The site on this target, an actinomycete protein of peptidase inhibitor family I36, posed a mixed chemical problem. Strands bearing threonines and aromatic rings lay among loops rich in acidic residues, so a binder had to cover nonpolar surface while finding partners for the polar groups it buried.

Target sequence: MTAGLLASGGILAGAGAAQATPRHPAAASSQPTPPSTAPSCAVGEFCLWGDENYSGTAQNYDLRTANPGDCIPLPDGFAAHSFGNRMSRDVTIYQGPDCSTEGDFTTYPGGGTYVPQAPFVVRAVKIWE

Starting antibody Fv: VH: EVQLVESGGGLVQPGGSLRLSCAASEFNIENYFMSWVRQAPGKGLEWVSVIISLNIGRYADSVKGRFTISRDSSKNTLYLQMNSLRAEDTAVYYCAREFGSNVFAYWGQGTLVTVSS VL: DIQMTQPPSPLFASVGDRVTITCRASQSIGDSLAWYQQKPGKAPKLLIYKASTLFSGVPSRFSGSGSETEFTLTISSLQPDDFATYYCQQHRRDSPTFGQGTKVEIK

Predicted complex (target, then binder):
């Protein structure tokens, strides 16, 4: 439960903020366990959804399908607005599809982080070793 | 213009410690991946470390457990704490800012670390 | 780890020569290859990234080509300012690695 900086009538989202070093900070919450609305992200996966709150088309990565340290562009036409890090590895999300640090990017630590509203539209990720 | 100025190099005995600093200007270091790259005298370039968030550093195997990368955003300064120094750590140490993905477009002029009895 | 191999140094050349420097990766890196120039006592300067993209301010006589495991830096007409050591670097992985360098020396 997020306490109310939104005293002027805002709606408190149920999602948690991840611990991250944002380049362009935006408030985000993380949750240590998967929300009930996102059961399709397995332990050891990094999962992205096309809509906020873990909704819409999903794209999942694990170490069988992704090499650590590689830039992983999301599929053409897919842009993520929520994601979950169920890997033990740190993951950087990028606005740019080429993992350029010239656009927005933020690193989320491993250990079960869910972000219901990405701080920017995500077009690529990097899974760190 | 982006500027990076390293300092803190010097002569140190094996097993000693040293902390390098890299003062940045014309950009905020918290907005970029920052790295240390070293070059032993007469030798090639070796990546040493990158900071990817306030509390998360990555390290070359040759320095893991001995070196710690950190930053102080209020001073716009990157650090490399070097412990248990060895003769093979003798090098010019460069601070570099990432451009694109793992590419180093902006470099300081380096600071020399000499590890010798 | 991805090893980057450059031919033995030095490479001797004259002003006006077309110079090519090769670089080989021990495994595929796609196009994630950068080239740097370094002169004695100076920091490296980025020339090319993504195998063939010139960095801002780099003279057009420099060009890069290759993909996967084999890469080439070409200087179309060597100038006096181009006598230097050239390093390739893979930027595919979060632990970047450099070639040992190729020094271009006056013939």
């Amino acid at each position: 439960m997020t306490a109310g900086l939104l005293a002027s009538g805002g709606i408190l989202a149920g999602a948690g903020a991840a611990q991250a070093t944002p380049r362009h900070p935006a408030a985000a919450s993380s949750q240590p366990t998967p929300p009930s609305t996102a059961p399709s992200c397995a332990v050891g996966e990094f999962c992205l959804w096309g809509d906020e709150n873990y909704s819409g088309t999903a794209q999942n990565y694990d170490l069988r399908t992704a090499n650590p340290g590689d830039c992983i562009p999301l599929p053409d036409g897919f842009a993520a607005h929520s994601f979950g890090n169920r890997m033990s590895r740190d993951v950087t999300i990028y606005q740019g599809p080429d993992c350029s640090t010239e656009g927005d990017f933020t690193t989320y630590p491993g250990g079960g982080t869910y972000v219901p509203q990405a701080p920017f539209v995500v077009r690529a990720v990097k899974i760190w070793e | 213009e982006v500027q990076l100025v390293e300092s803190g190099g010097g002569l140190v005995q094996p097993g000693g410690s040293l902390r390098l600093s890299c003062a940045a200007s014309e950009f905020n270091i918290e907005n970029y991946f920052m790295s240390w790259v070293r070059q032993a005298p007469g030798k090639g370039l070796e990546w040493v470390s990158v900071i990817i968030s306030l509390n998360i550093g990555r390290y070359a195997d040759s320095v893991k457990g001995r070196f710690t990368i950190s930053r102080d955003s209020s001073k716009n300064t990157l650090y490399l704490q070097m412990n248990s120094l060895r003769a093979e750590d003798t090098a010019v140490y460069y601070c570099a800012r990432e451009f694109g993905s793992n590419v180093f477009a902006y470099w300081g002029q380096g600071t020399l670390v000499t590890v010798s009895s | 780890d991805i090893q980057m191999t450059q031919p033995p140094s030095p490479l001797f050349a004259s002003v006006g020569d077309r110079v090519t420097i090769t670089c080989r990766a021990s495994q595929s890196i796609g196009d994630s290859l950068a080239w740097y120039q370094q002169k004695p006592g100076k920091a490296p300067k980025l020339l090319i990234y993504k195998a063939s993209t010139l960095f801002s301010g780099v003279p057009s006589r420099f060009s890069g080509s290759g993909s996967e495991t084999e890469f080439t830096l070409t200087i179309s007409s060597l100038q006096p300012d181009d006598f230097a050591t050239y390093y390739c670097q893979q930027h595919r992985r979060d632990s970047p690695t450099f070639g040992q360098g190729t020094k271009v020396e006056i013939k």

Binder residues are marked VH or VL and numbered sequentially along each chain; unmarked residues belong to the target. All structures and binding outcomes were computed, and none was measured. Each design was built on the template, the best design up to that point, beginning with the starting Fv.

## Design 1: VH R58Y and VH S101N

Against the template, VH R58Y with VH S101N was predicted to win on binding by a wide margin. In CDR-H2, the arginine had rested on W128 and E129 and hydrogen-bonded to the E129 backbone. The tyrosine still touched both but formed its hydrogen bond with D90. In CDR-H3, the asparagine kept the serine's contact with C99 and added a hydrogen bond to K126. Either new polar partnership could have helped, and both swaps entered the template.

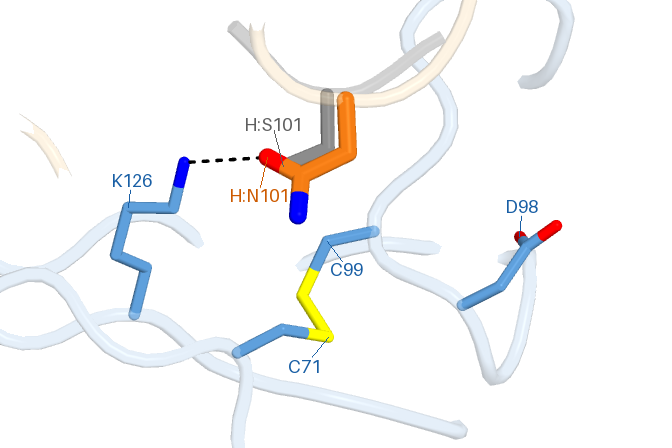
VH S101N near target C99 and K126, with the old side chain gray, the new one orange and target residues blue. These views use one predicted model apiece and draw its polar contacts as dashes; the text counts only contacts that most of the models share.

## Design 2: VH Y32K and VL D94S

The computed verdict on VH Y32K with VL D94S was beneficial. The CDR-H1 tyrosine had only grazed T101 and F105, and the lysine found no lasting partner. In CDR-L3, the serine retained the aspartate's backbone pairing with G69 and its contact with W128, while adding hydrogen bonds to the G69 backbone and K126. Nearby, VH S53 and VH L54 engaged T107. A small neutral hydroxyl plausibly suited a spot close to acidic E129. Both swaps were carried forward.

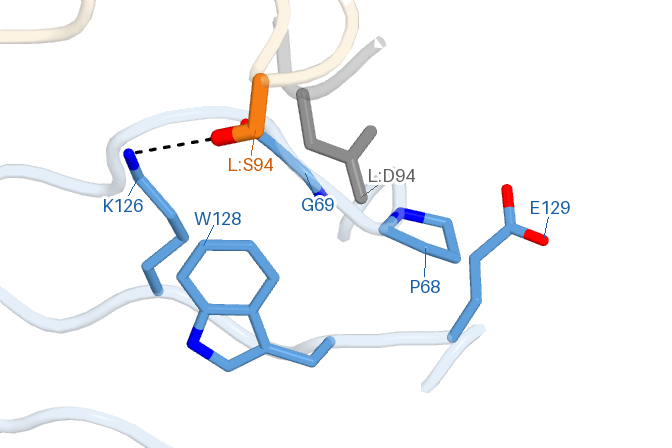
VL D94S with target G69, K126, W128 and E129.

## Design 3: VH I52V and VH Y58F

With VH I52V and VH Y58F, predicted binding deteriorated relative to the template. The shorter valine still met W128. So did the phenylalanine, but without a hydroxyl it lost the D90 hydrogen bond, and the E129 contact went too. This suggested that the tyrosine offered more than a ring, although the valine may have shared the cost.

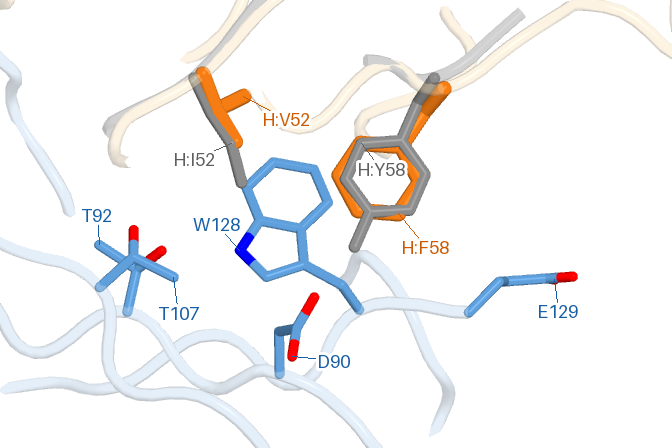
VH Y58F and VH I52V with target D90, T107, W128 and E129.

## Design 4: VH F33L

Carrying VH F33L, the binder was expected to attach less firmly. The CDR-H1 phenylalanine had spanned T101, F105 and W128, whereas leucine missed W128. CDR-H2 also shifted its hold on T107, gaining a backbone hydrogen bond from VH I52 but losing the contacts of VH S53 and VH L54. A broad, flat ring probably fitted this aromatic patch better than a branched aliphatic chain.

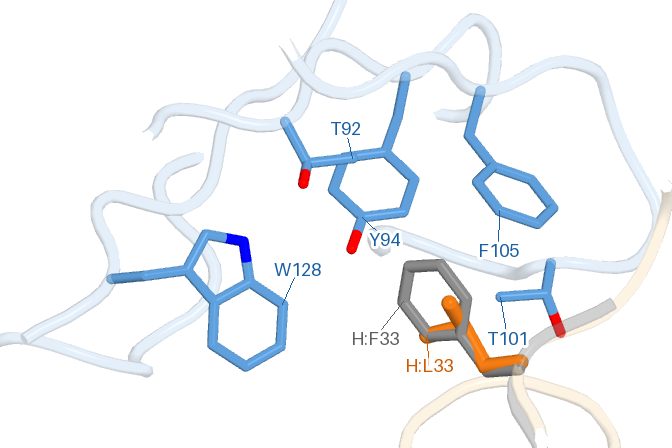
VH F33L with target T101, F105 and W128.

## Design 5: VH S53P and VH F99Y

Bearing VH S53P and VH F99Y, the binder was modelled to bind less strongly. Proline, which cannot donate a hydrogen bond, traded the serine's bond to T107 for contact with F105. The CDR-H3 tyrosine lay against E102 as phenylalanine had, while neighboring VH G100 lost its backbone hydrogen bond to E102. Either polar loss might have mattered.

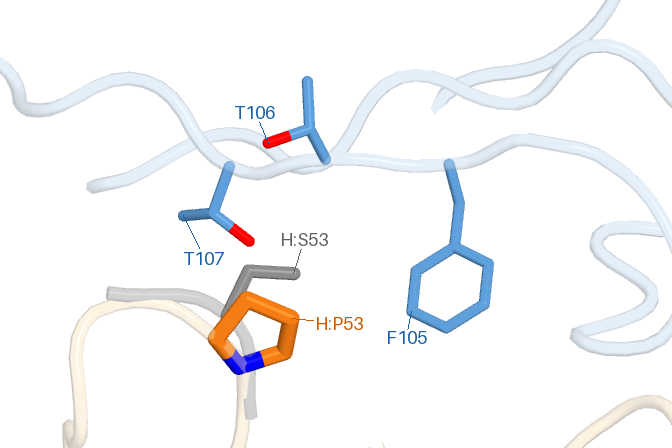
VH S53P with target F105, T106 and T107.

## Design 6: VH F33M and VH E98P

For VH F33M with VH E98P, the predicted verdict was strongly unfavorable. Methionine reached the same residues as phenylalanine, and proline only brushed T101 and E102, as glutamate had. The losses appeared elsewhere: VH I56 left D90, VH G100 lost its bond to E102, and VL S94 lost a bond to the G69 backbone. Proline may have distorted CDR-H3, or flexible methionine may have been a poor substitute for a rigid ring.

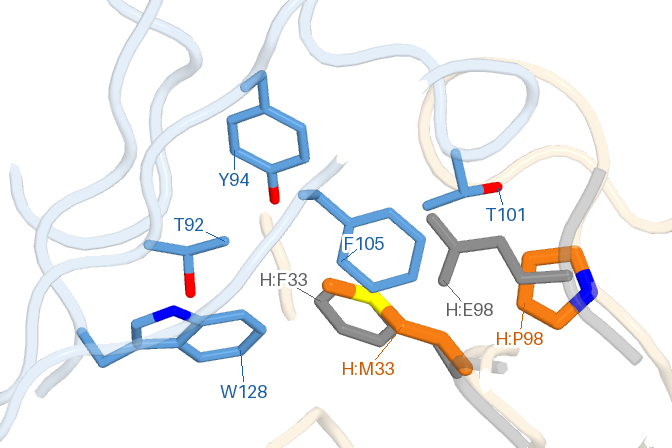
VH F33M and VH E98P with target T101, F105 and W128.

## Design 7: VH E30N and VH S53Y

VH E30N with VH S53Y likely lost to the template on predicted binding. Neither residue at VH 30 engaged the target consistently. The tyrosine leaned on T107 without the serine's hydrogen bond, and VH L54 lost contact with that threonine. As with proline, added bulk seemed a poor exchange for a polar bond to this strand.

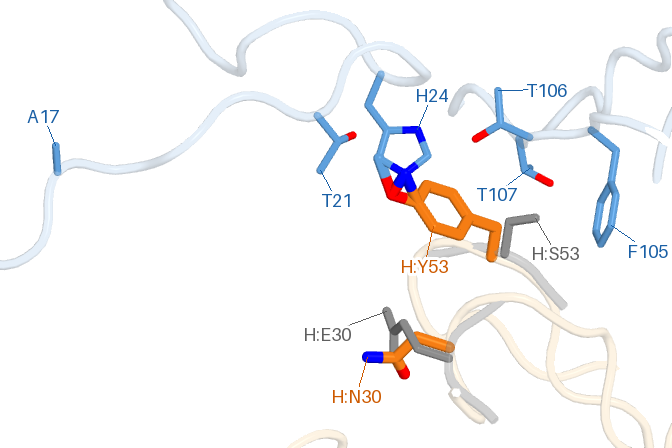
VH S53Y and VH E30N with target F105, T106 and T107.

## Design 8: VH I52R and VL R93L

The computed effect of VH I52R with VL R93L was severely detrimental. The complex could not be placed reliably, so no new contacts could be read. In the template, the isoleucine had lain against W128 and the arginine had formed a salt bridge with D70. Putting charge into a nonpolar contact and removing it from an ion pair were both plausible causes.

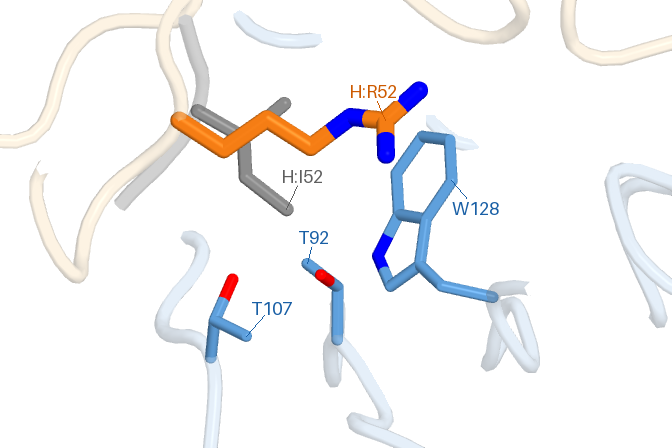
VH I52R with target T92, T107 and W128.

## Design 9: VH F99R and VL S94Y

With VH F99R and VL S94Y, modelled binding deteriorated sharply. The arginine stayed against E102 and made backbone hydrogen bonds to S100 and T101, while VH K32 and VH R97 gained salt bridges to E102. However, VH G100 lost its backbone pairing with T101 and its bond to E102. The tyrosine touched G69 and W128 but kept none of the serine's hydrogen bonds, perhaps being too large to sit as closely. The new ion pairs apparently did not compensate.

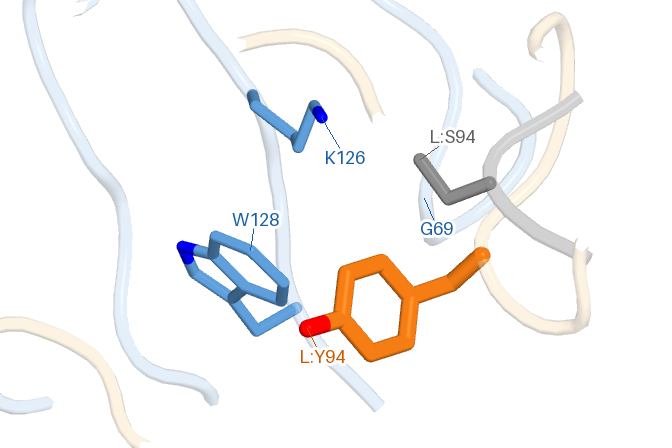
VL S94Y with target G69, K126 and W128.

## Design 10: VH L54N and VH G100M

Carrying VH L54N and VH G100M, the binder was predicted to hold less firmly. Asparagine preserved the leucine's T107 contact. Methionine reached D98 but gave up the glycine's backbone bonds to T101 and E102. VH R97 and VH E98 picked up those partners, yet VH N101 left C99 and VL S94 lost its backbone pairing with G69. A side chain at VH 100 may have disturbed the close fit of the loops.

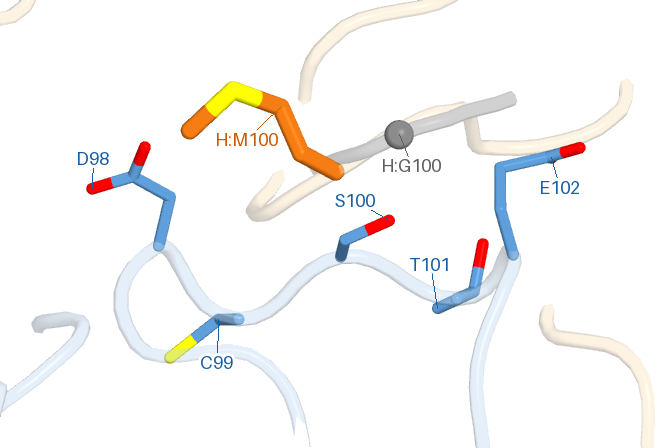
VH G100M with target D98, S100, T101 and E102.

## Design 11: VH S53D

Bearing VH S53D, the binder was predicted to bind more strongly. The serine had simply hydrogen-bonded to T107. Aspartate bonded to both the side chain and backbone of T107 and lay along F105, T106 and T107. VH I52 also reached T107, though VH I56 left D90. A short carboxylate can accept hydrogen bonds from a hydroxyl and a backbone amide together, which probably suited this strand despite the acidic loops around it. The swap joined the template.

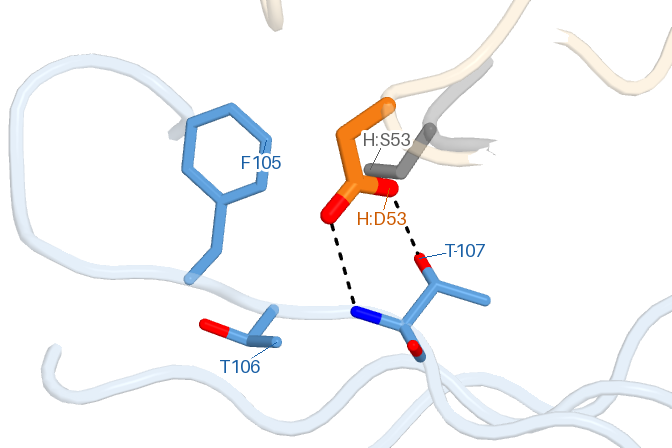
VH S53D with target F105, T106 and T107.

## Design 12: VH G100R

The modelled verdict on VH G100R was unfavorable. Arginine formed a salt bridge with D98 and a hydrogen bond to S100, but the glycine's backbone bonds to T101 disappeared. VL K50 lost its own salt bridge to D98, so the arginine effectively replaced an existing partner. Contacts from VH N101 to C99 and VH D53 to F105 also went, despite gains such as VH R97 pairing with E102. This single swap suggested that compactness mattered more here than complementary charge.

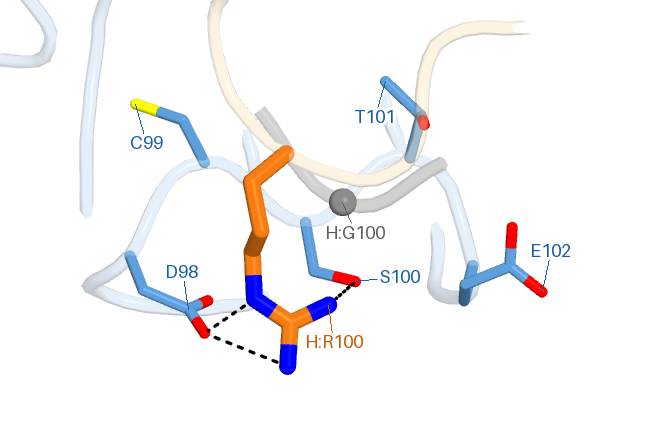
VH G100R with target D98, S100 and T101.

## Design 13: VL S94D

Against the template, the reversion VL S94D was expected to lose on binding. Aspartate kept the backbone pairing with G69 and the W128 contact, and formed a salt bridge with K126, but lacked the serine's additional bond to the G69 backbone. Burying a charge near E129 may have cost more than the salt bridge returned. This isolated swap supported a contribution from the serine in design 2.

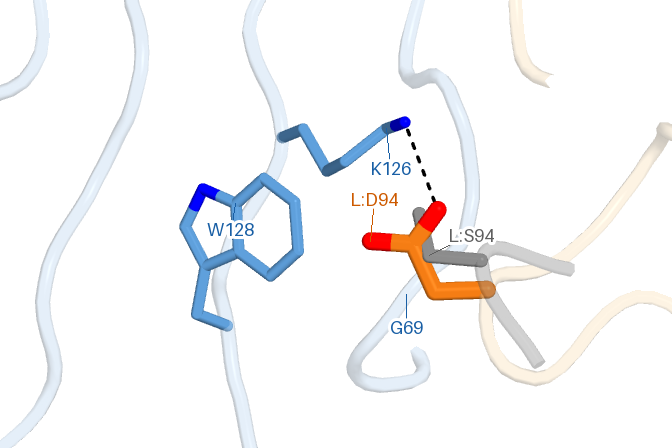
VL S94D with target G69, K126 and W128.

## Design 14: VH F33D and VH L54F

VH F33D with VH L54F was computed to be highly detrimental. No trustworthy binding arrangement emerged. The template's phenylalanine had covered T101, F105 and W128, and its leucine had met T107 and P109. A carboxylate facing the aromatic patch was a likely problem, consistent with design 4, but crowding at VH 54 could not be excluded.

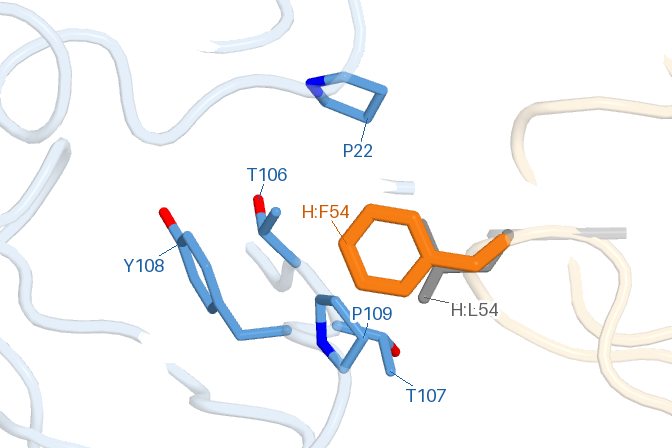
VH L54F, laid onto the earlier design's pose, with target T107, Y108 and P109.

## Design 15: VH Y58K and VL S94D

With VH Y58K and VL S94D, predicted binding deteriorated. Lysine still touched W128 and replaced the tyrosine's hydrogen bond to D90 with a salt bridge. Aspartate again paired with K126, this time losing all hydrogen bonding to G69, and VL K50 parted from D98. Since the aspartate was unfavorable alone, the lysine's own effect remained unclear.

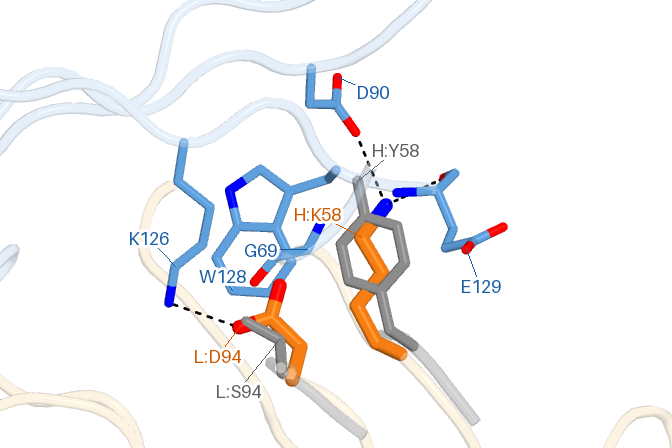
VL S94D and VH Y58K with target G69, D90, K126 and W128.

## Design 16: VH E98Q and VH G100Y

Carrying VH E98Q and VH G100Y, the binder was expected to attach less firmly. Glutamine, like glutamate, stayed at the margin of the interface. Tyrosine preserved the glycine's backbone bonds to T101 and added contacts with D98, S100 and E102. These contacts did not explain the decline. Strain from replacing glycine, or the lost charge at VH 98, remained possible.

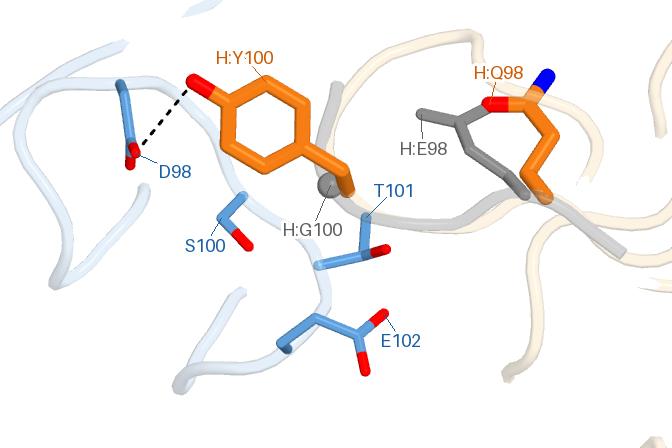
VH G100Y and VH E98Q with target D98, S100, T101 and E102.

## What the target favored

Design 11 was the best overall, carrying VH Y32K, VH S53D, VH R58Y, VH S101N and VL D94S. Its predicted binding was far better than that of the starting Fv, with a confidently modelled interface.

Final sequence: VH: EVQLVESGGGLVQPGGSLRLSCAASEFNIENKFMSWVRQAPGKGLEWVSVIIDLNIGYYADSVKGRFTISRDSSKNTLYLQMNSLRAEDTAVYYCAREFGNNVFAYWGQGTLVTVSS VL: DIQMTQPPSPLFASVGDRVTITCRASQSIGDSLAWYQQKPGKAPKLLIYKASTLFSGVPSRFSGSGSETEFTLTISSLQPDDFATYYCQQHRRSSPTFGQGTKVEIK

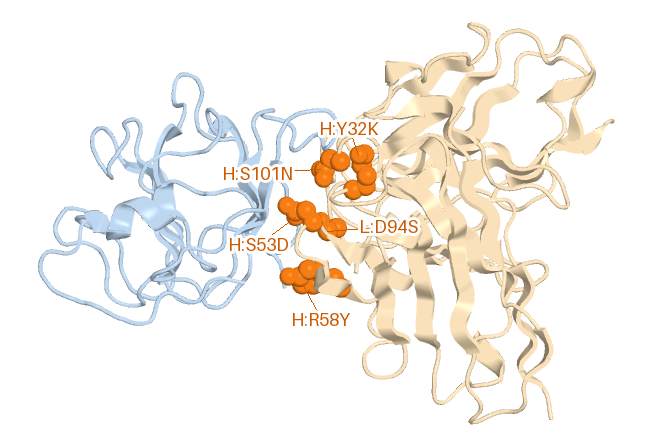
The whole final complex, with the target pale blue, the binder pale orange and side chains differing from the start as orange spheres.

The predictions favored a nonpolar center, with an aromatic ring at VH 33 against F105 and W128 and an aliphatic chain at VH 52 beside it. Around it they favored well-placed hydrogen bonds: aspartate at VH 53 for T107, serine at VL 94 for G69 and K126, and glycine at VH 100 for close backbone pairing with T101. Tyrosine at VH 58, linking D90 and W128, and asparagine at VH 101, reaching K126, were favored as a pair. VL R92 and VL R93 met D70, and VL K50 met D98, though none was tested alone.

The predictions disfavored losing the VH 33 ring, adding a side chain at VH 100, or putting an acid at VL 94. Paired swaps also cautioned against charge in the nonpolar center, proline or a large ring at VH 53, and bulk at VL 94. Acidic as this site was, extra salt bridges were not favored when they came at the expense of short, close-fitting hydrogen bonds.